The target is an excisionase family DNA-binding domain-containing protein from Actinomycetes, and the sequence shown may be only one domain of it. Proteins of this family typically contact DNA through a small helical fold. Nobody measured binding here: every structure and every outcome below came out of a computational prediction.

Target sequence: METPSAWEDRLARWQNELQLFEQLEGTPWVTLAKAEAETGVSRSALRSWYRNGEIQSRLVDGPNGPQRLVRLDAVIERAAASPRIQRRAEREVSLEAQVTLLRHRVDQLELRLAALERK

Starting binder, a 67-residue, three-helix miniprotein: SMSPAEMKQVFKVARRLLYYRMKASPKGFDPKEFQRRLAAMSRAHQEALKTGDTELFLDRLEAILNQ

Predicted starting complex, target first:
């Protein structure tokens, strides 16, 4: 009899929490302004994405004329795949990895020096 | 161990959950912080794809979710 692995249990708990949130709030259609406010994705990027069909959108009547709505979950998913966001994340990981590696090298050299200096 | 497809699914679940947890936070929703945490999750995903270290991947995602 197999037991679930630790990662499967954690994923199941996250999925259950997410499902509860989605049942309570739904996956909303939002204005570009609201999408920008809630995700940090610029309106310029959002416009490019819906014009290219990369995120779902629809046009609805609004108080100041037609208003473009986008699916918030599509915006979140597209942002995670963005080459610009990925390149920025890769630069940050590279810098963080360099700091971590240098700290590790210093710590290891200090340990080796202490061992060599032992009486 | 976790396949690349499973890692992608886990990453998708985590970033959706991040949105909702931050939106529900008493501190208020900060879009710049949200984007910064998404970038950290993306880094964790890329490292997991390279190393295959499932436990580290989940630990890093959980740490980001709980910040």
């Amino acid at each position: 009899m197999e037991t679930p692995s630790a990662w499967e249990d954690r994923l199941a708990r996250w999925q259950n929490e997410l499902q509860l949130f989605e049942q309570l709030e739904g996956t909303p259609w939002v204005t570009l302004a609201k999408a920008e406010a809630e995700t940090g994705v610029s309106r310029s990027a959002l416009r490019s994405w819906y014009r290219n069909g990369e995120i779902q959108s629809r046009l609805v009547d609004g108080p100041n004329g037609p208003q473009r709505l986008v699916r918030l979950d599509a915006v979140i998913e597209r942002a995670a795949a963005s080459p610009r966001i990925q390149r920025r994340a890769e630069r940050e990981v590279s810098l963080e990895a360099q700091v971590t590696l240098l700290r590790h090298r210093v710590d290891q050299l200090e340990l080796r020096l202490a061992a060599l200096e032992r009486k | 161990s976790m396949s690349p497809a499973e890692m992608k699914q886990v990453f998708k679940v985590a970033r959706r959950l991040l949105y909702y947890r931050m939106k529900a936070s008493p501190k208020g929703f900060d879009p710049k912080e949200f984007q910064r945490r998404l970038a950290a999750m993306s880094r964790a995903h890329q490292e997991a794809l390279k190393t295959g270290d499932t436990e580290l991947f989940l630990d890093r995602l959980e740490a980001i979710l709980n910040q």

The site on the target combined grease and acid. W7, L11, W14, L18 and F21 gave a mostly hydrophobic strip along one helix, with R10 beside it and E17, E22 and E25 on the same helix. A second patch held E38, T39, L72, D73, I76, E77 and A80, and a third ran from I85 through A89, E90, E92 and V93 to E96. In the starting model, the binder's helix 1 ran between the first two patches, helix 3 covered W7, R10 and W14, and helix 2 reached T39, I76 and E92. Each round mutated the best design so far, called the baseline, and was compared with it.

The first round paired Q to R at position 46 with L to M at position 58. Q46, on helix 2, only grazed the target's Q86, while L58, on helix 3, lay against W7, R10 and W14. Computationally, the binder carrying both mutations bound favorably compared with the baseline, so R46 and M58 were carried forward. M58 kept all three contacts and added a backbone hydrogen bond to R10; R46 found no lasting partner. The contacts changed little, and the pair can't be separated, so the source of the gain stayed open.

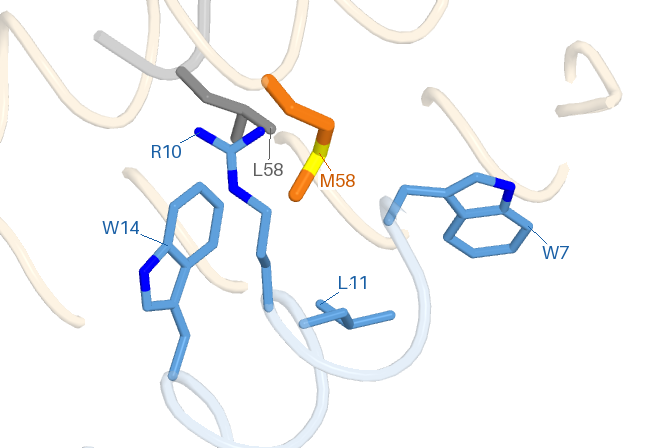
L to M at position 58, with the old side chain in gray, the new one in orange and the target's W7, R10, L11 and W14 in blue. Each close-up shows one of several predicted models, with close polar atoms joined by dashes; the description keeps to bonds found in a majority of the models.

The second round combined K to P at position 12 with F to M at position 34. K12 made a salt bridge to the target's E77 from helix 1, and F34 sat against T39 and I76 from helix 2. With these two mutations, predicted binding came out weaker than for the baseline, which stayed in place. The model did not settle on a trustworthy arrangement, so there were no new contacts to interpret. Losing a charge partner for E77 and an aromatic ring over I76 are both plausible causes.

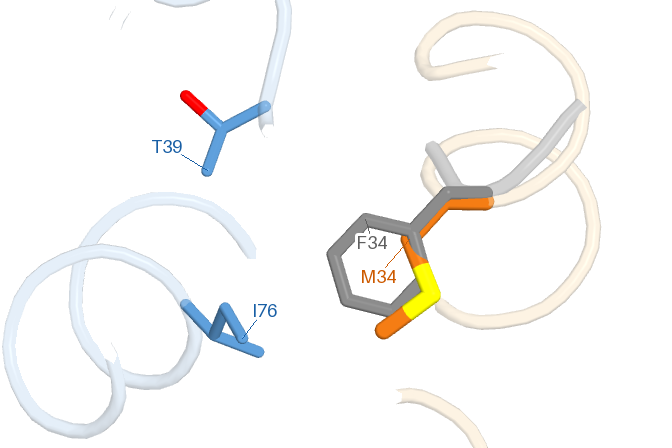
F to M at position 34, shown with the target's T39 and I76.

Next came R to K at position 16, alone. In the baseline this helix 1 arginine lay along the target's L18. The computed verdict was neutral for binding, and the baseline kept its arginine. K16 still covered L18 and gained a salt bridge to E22, while K12 lost its own to E77. One acidic contact was probably traded for another, with the positive charge at position 16 preserved.

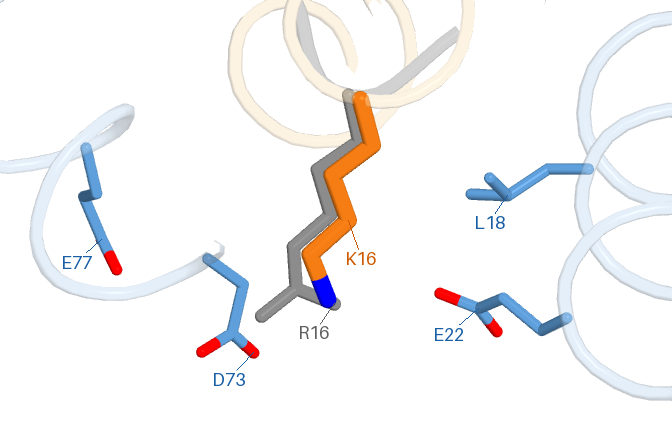
R to K at position 16, shown with the target's L18, E22, D73 and E77.

The fourth round repeated R to K at position 16 and added K to R at position 50. R16 again rested on L18; K50, on helix 2, had no lasting contact with the target. The predicted outlook was likely neutral, and neither mutation was kept. K16 stayed on L18, R50 remained idle, and E55 lost its salt bridge to R10. Both swaps conserved charge, which fits the flat result.

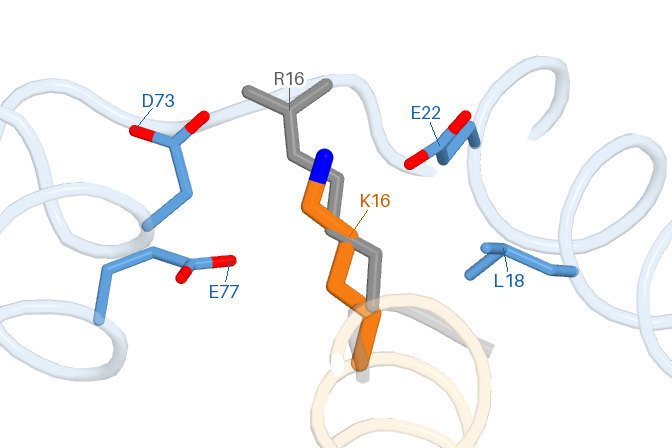
R to K at position 16 in the round that also changed position 50, shown with the target's L18, E22, D73 and E77.

The fifth round joined R to Q at position 43 with L to F at position 61. R43, on helix 2, made a salt bridge to the target's E90, and L61, on helix 3, lay against W14. For this pair, predicted binding held steady, and the baseline stood. Q43 lost the salt bridge, as an uncharged side chain must, while F61 still covered W14. Salt bridges from K12 and K32 also disappeared, so no single one of these contacts looked decisive.

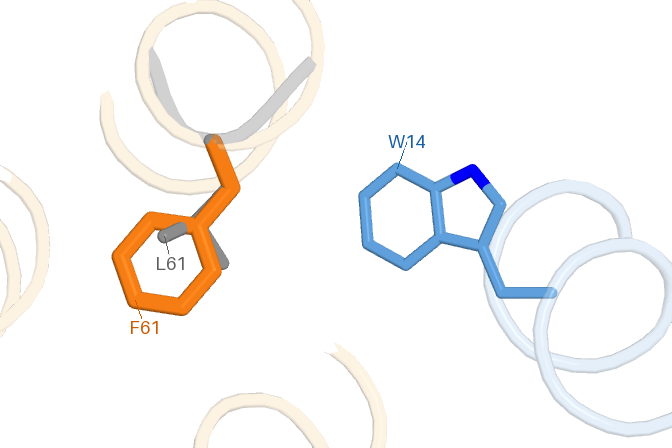
L to F at position 61, with the old binder laid onto the new pose and the target's W14 drawn.

The sixth round made three mutations: Q to I at position 9, Y to N at position 19 and M to F at position 58. Q9 merely brushed the target's Q15. Y19 hydrogen-bonded to E38 and covered L72 and I76, and M58 sat on W7, R10 and W14. The predicted consequence of the trio was that binding worsened, and the baseline was retained. The modelled binder shifted. N19 lost its contacts, while F58 spread over W7, R10, L11 and W14 but gave up the backbone hydrogen bond. Asparagine is probably too small and polar to replace tyrosine over L72 and I76, though the round doesn't isolate it.

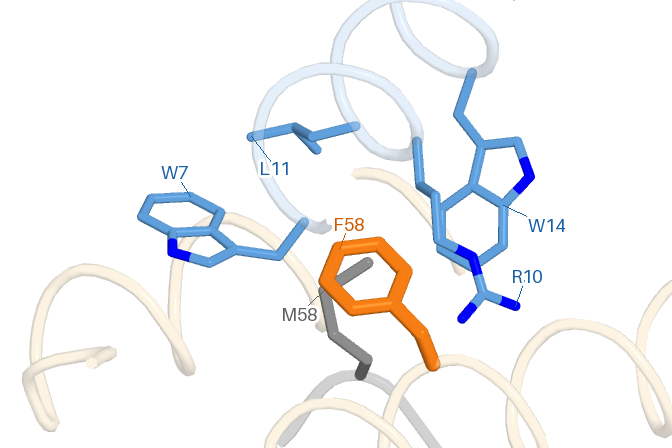
M to F at position 58, shown with the target's W7, R10, L11 and W14.

The seventh round changed Y to E at position 20, K to R at position 32 and R to K at position 36. Y20, on helix 1, covered L18, F21, E22 and E25 and hydrogen-bonded to the backbone of G26. K32 paired with E92, and R36 lay on A89 and V93. Computationally, the binder carrying all three bound unfavorably compared with the baseline, and none was adopted. R32 kept its salt bridge and K36 kept V93, but E20 held only F21 and brought a negative charge close to E25. That repulsion is the likeliest reason.

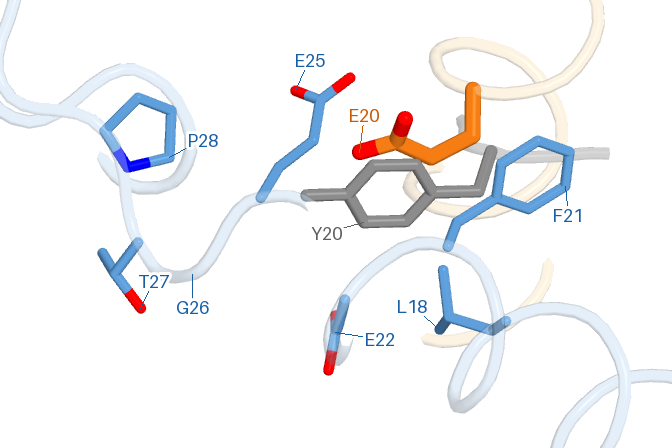
Y to E at position 20, shown with the target's L18, F21, E22, E25, G26, T27 and P28.

The eighth round was a single mutation, E to Q at position 62. This helix 3 glutamate made a salt bridge to the target's R10 and lay against W14. With it changed, predicted binding came out about equal to the baseline's, and E62 stayed. Q62 remained on W14 and hydrogen-bonded to it, but could not form the salt bridge. The retained W14 contact may have offset the lost charge.

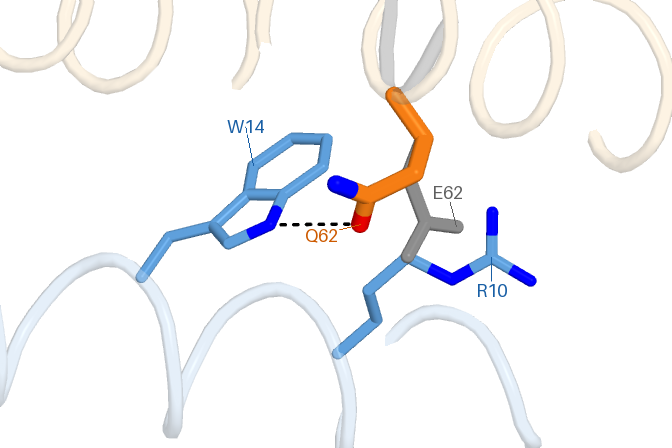
E to Q at position 62, with the old binder laid onto the new pose and the target's R10 and W14 drawn.

The ninth round put serine at two helix 1 sites: R to S at position 15 and L to S at position 17. R15 rested on E77 and A80; L17 nestled among W14, E17 and F21. The pair was computed to be neutral for binding, and the baseline was unchanged. Both serines made only glancing contact, S15 with I76 and S17 with W14 and L18. A14 moved onto W14 and R16 onto E77, which might have compensated for the lost surface.

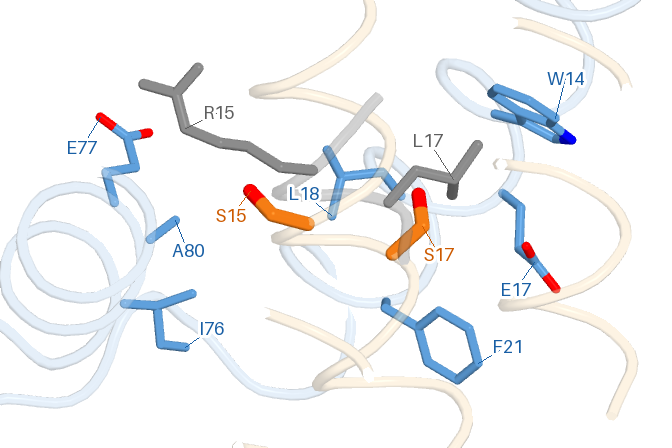
L to S at position 17 and R to S at position 15, shown with the target's W14, E17, L18, F21, I76, E77 and A80.

The tenth round made F to L at position 11, Y to F at position 19 and M back to L at position 58. F11 only skimmed A80; Y19 bonded to E38 and covered L72 and I76; M58 held W7, R10 and W14. The predicted outlook was likely neutral, and the baseline was kept. F19 lost the hydrogen bond but stayed on L72 and I76. L58 kept W7, R10 and its backbone bond, and V10 took up contact with W14. An aromatic ring at position 19 probably preserved most of what mattered there.

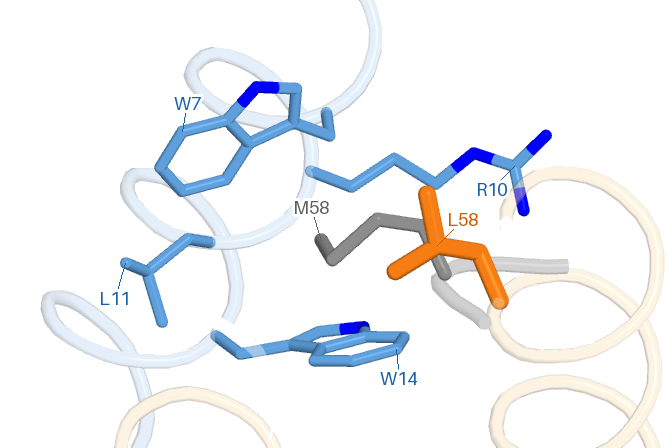
M to L at position 58, shown with the target's W7, R10, L11 and W14.

The eleventh round combined Y to K at position 19, Y to E at position 20 and D to K at position 59. The two tyrosines had the contacts already described, and D59, on helix 3, paired with the target's R10. For this trio, predicted binding was lower, and the baseline held. The pose shifted, K19 and K59 found no lasting partner, and E20 again sat on F21 with E25 nearby. Like charges at position 20 are again a reasonable suspect, but K59 also removed a favorable charge pair.

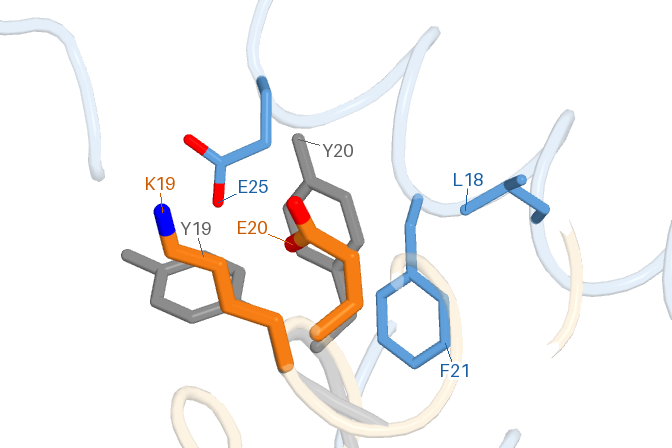
Y to E at position 20 and Y to K at position 19, with the old binder laid onto the new pose and the target's L18, F21 and E25 drawn.

The twelfth round returned to K to P at position 12, now with E to L at position 55. K12 paired with E77, and E55, on helix 3, with R10. The predicted consequence was that binding held, and the baseline was not replaced. P12 just touched E77 and L55 lay against E2, so both salt bridges were gone. K23 gained one to E38, which may have made up part of the difference.

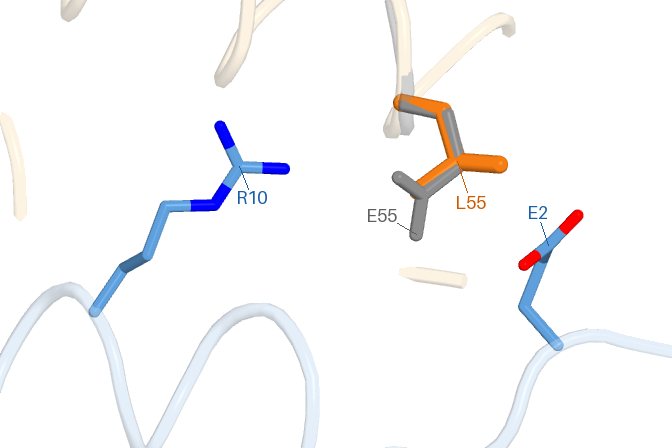
E to L at position 55, with the old binder laid onto the new pose and the target's E2 and R10 drawn.

The thirteenth round brought Y to L at position 20, K to R at position 23 and P to H at position 31. Y20 covered its usual L18 to E25 stretch and bonded to G26, K23 paired with E25, and P31 sat on T39. Computationally, the binder carrying these three bound unfavorably compared with the baseline, which remained. R23 kept its salt bridge and H31 only skirted T39 and G40. L20 held F21 alone; a shorter side chain with no polar group probably could not serve both the grease and the polar rim.

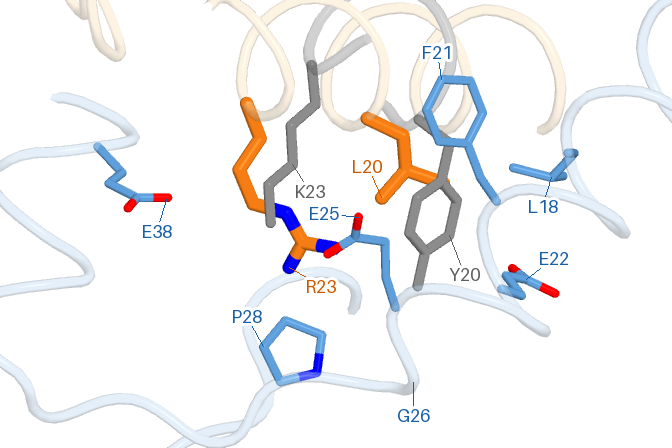
Y to L at position 20 and K to R at position 23, shown with the target's L18, F21, E22, E25, G26, P28 and E38.

The fourteenth round made F to Y at position 11, R to S at position 21 and A to S at position 39. F11 skimmed A80, R21 paired with E17, and A39, on helix 2, lay against Q86 and E90 with a backbone hydrogen bond to Q86. With all three, predicted binding came out far weaker than for the baseline, and none was kept. No reliable arrangement emerged, so the contacts can't say which mutation did the damage.

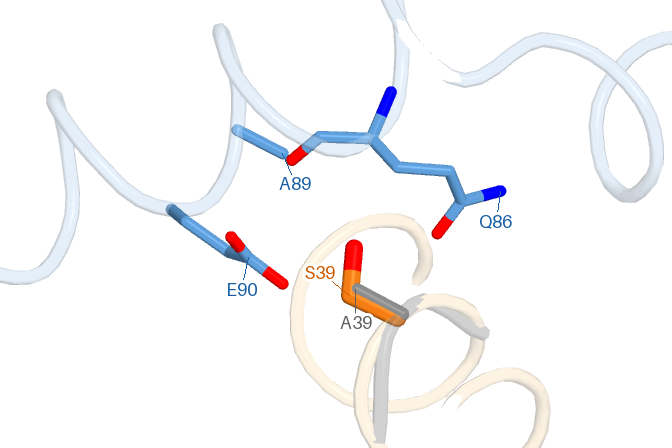
A to S at position 39, with the variant laid onto the earlier design's pose and the target's Q86, A89 and E90 drawn.

The fifteenth round paired Q to N at position 35 with M to W at position 58. Q35, on helix 2, hydrogen-bonded to the backbone of T39, and M58 held W7, R10 and W14. The computed verdict was destabilizing for binding, so the baseline survived. N35, one carbon shorter, lost its hydrogen bond. W58 reached L11 as well, but its backbone bond to R10 vanished, and V10 and T54 came off W7. The bulky ring may have crowded its neighbors.

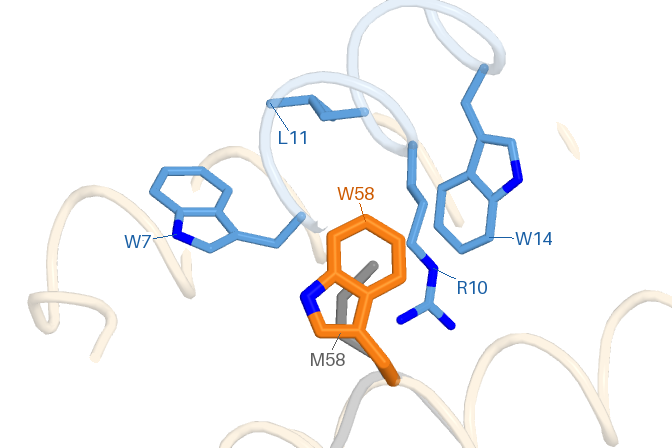
M to W at position 58, with the old binder laid onto the new pose and the target's W7, R10, L11 and W14 drawn.

The sixteenth round changed R to A at position 15, Y to R at position 20 and S to R at position 42. R15 rested on E77 and A80, Y20 covered L18, F21, E22 and E25, and S42, on helix 2, just reached A80. The predicted outlook was likely positive, by a wide margin, and all three mutations joined the baseline. The pose shifted. R20 covered F21 and P28, made a salt bridge to E25 and kept the hydrogen bond to the backbone of G26; R42 lay on Q86, and A15 had only light contact. A positive charge facing E25 is the most readable gain, though the round can't apportion credit.

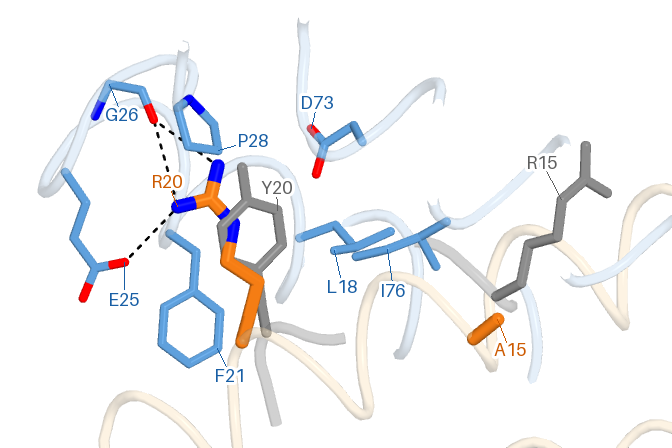
Y to R at position 20 and R to A at position 15, shown with the target's L18, F21, E25, G26, P28, D73 and I76.

The seventeenth round made K to S at position 23, D to A at position 53 and M to Q at position 58. K23 now paired with E38, near K34; D53, in a loop, touched nothing lasting; M58 held its usual trio. For this set, predicted binding was steady, and nothing was carried forward. S23 and A53 made no lasting contact. Q58 stayed on W7, R10 and W14 and bonded to the backbone of W7, which might have balanced the lost salt bridge.

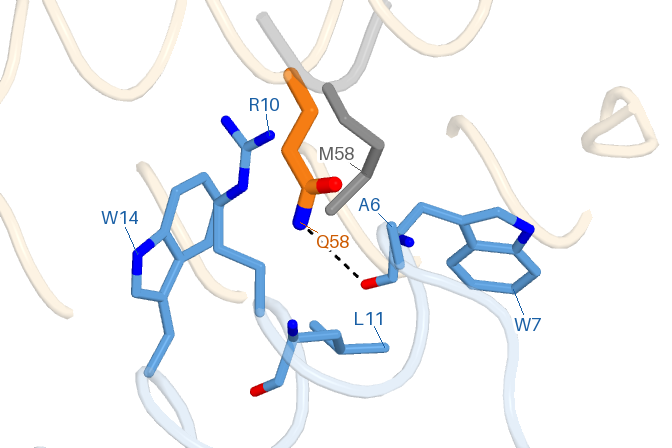
M to Q at position 58, shown with the target's A6, W7, R10, L11 and W14.

The eighteenth round tested R to I at position 42 alone. The arginine lay along Q86. The predicted consequence was that binding improved, and I42 entered the baseline. It settled against A80 and I85, while Q35 bonded to the backbone of A37 and R43 paired with E92. A greasy side chain probably suits these nonpolar neighbors better than a charged one.

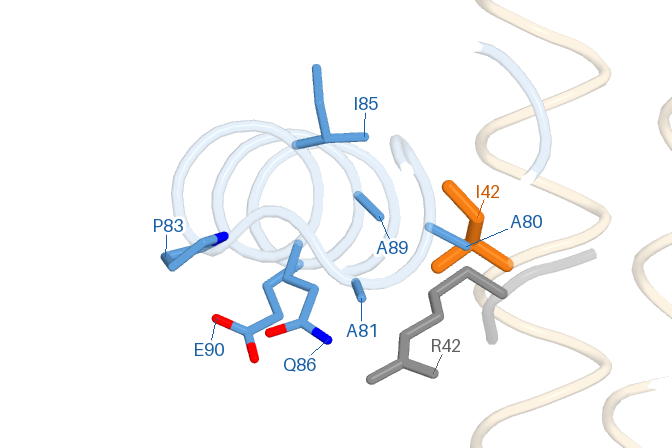
R to I at position 42, shown with the target's A80, A81, P83, I85, Q86, A89 and E90.

That last baseline was the best design overall, predicted to bind far better than the start. It carried A15, R20, I42, R46 and M58.

Final binder: SMSPAEMKQVFKVAARLLYRRMKASPKGFDPKEFQRRLAAMIRAHREALKTGDTELFMDRLEAILNQ

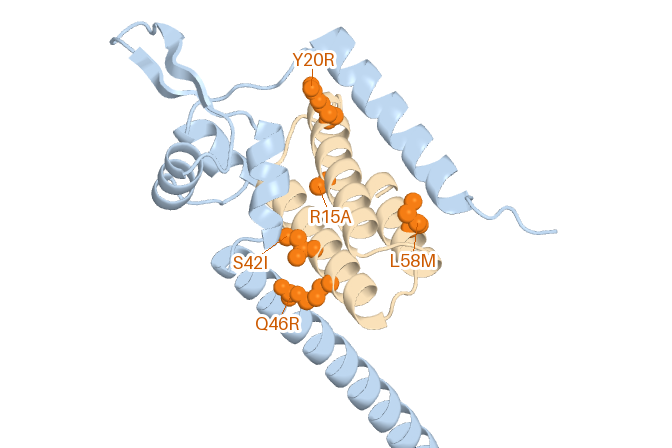
The whole final complex, with the target in pale blue, the binder in pale orange and the side chains that differ from the start as orange spheres.

Taken together, the predictions favor a binder that covers the target's greasy strip and answers its acids with positive charge. Position 20 was the clearest case: arginine, which can lie on F21 and pair with E25, appeared in the large gain, while glutamate, twice, and leucine appeared only in losing sets. Position 42, tested alone, favored isoleucine over arginine beside A80 and I85.

Position 58 wants a side chain that covers W7, R10 and W14 without excess bulk. Methionine, leucine and glutamine all appeared in sets that held or gained, whereas phenylalanine and tryptophan appeared only in losing ones, always with other mutations. Position 19 seems to want an aromatic ring over L72 and I76; its hydrogen bond to E38 looked dispensable. Position 16 accepted either lysine or arginine.

Single salt bridges were often expendable: E62 tolerated glutamine on its own, and the sets that removed those at R43 or E55 held steady. Proline at position 12 was in one losing set and one neutral set, which shifts some suspicion to methionine at position 34 without proving it. The predictions advise against negative charge near E25, large rings at position 58, and the combined changes at positions 11, 21 and 39, where the culprit remains unknown.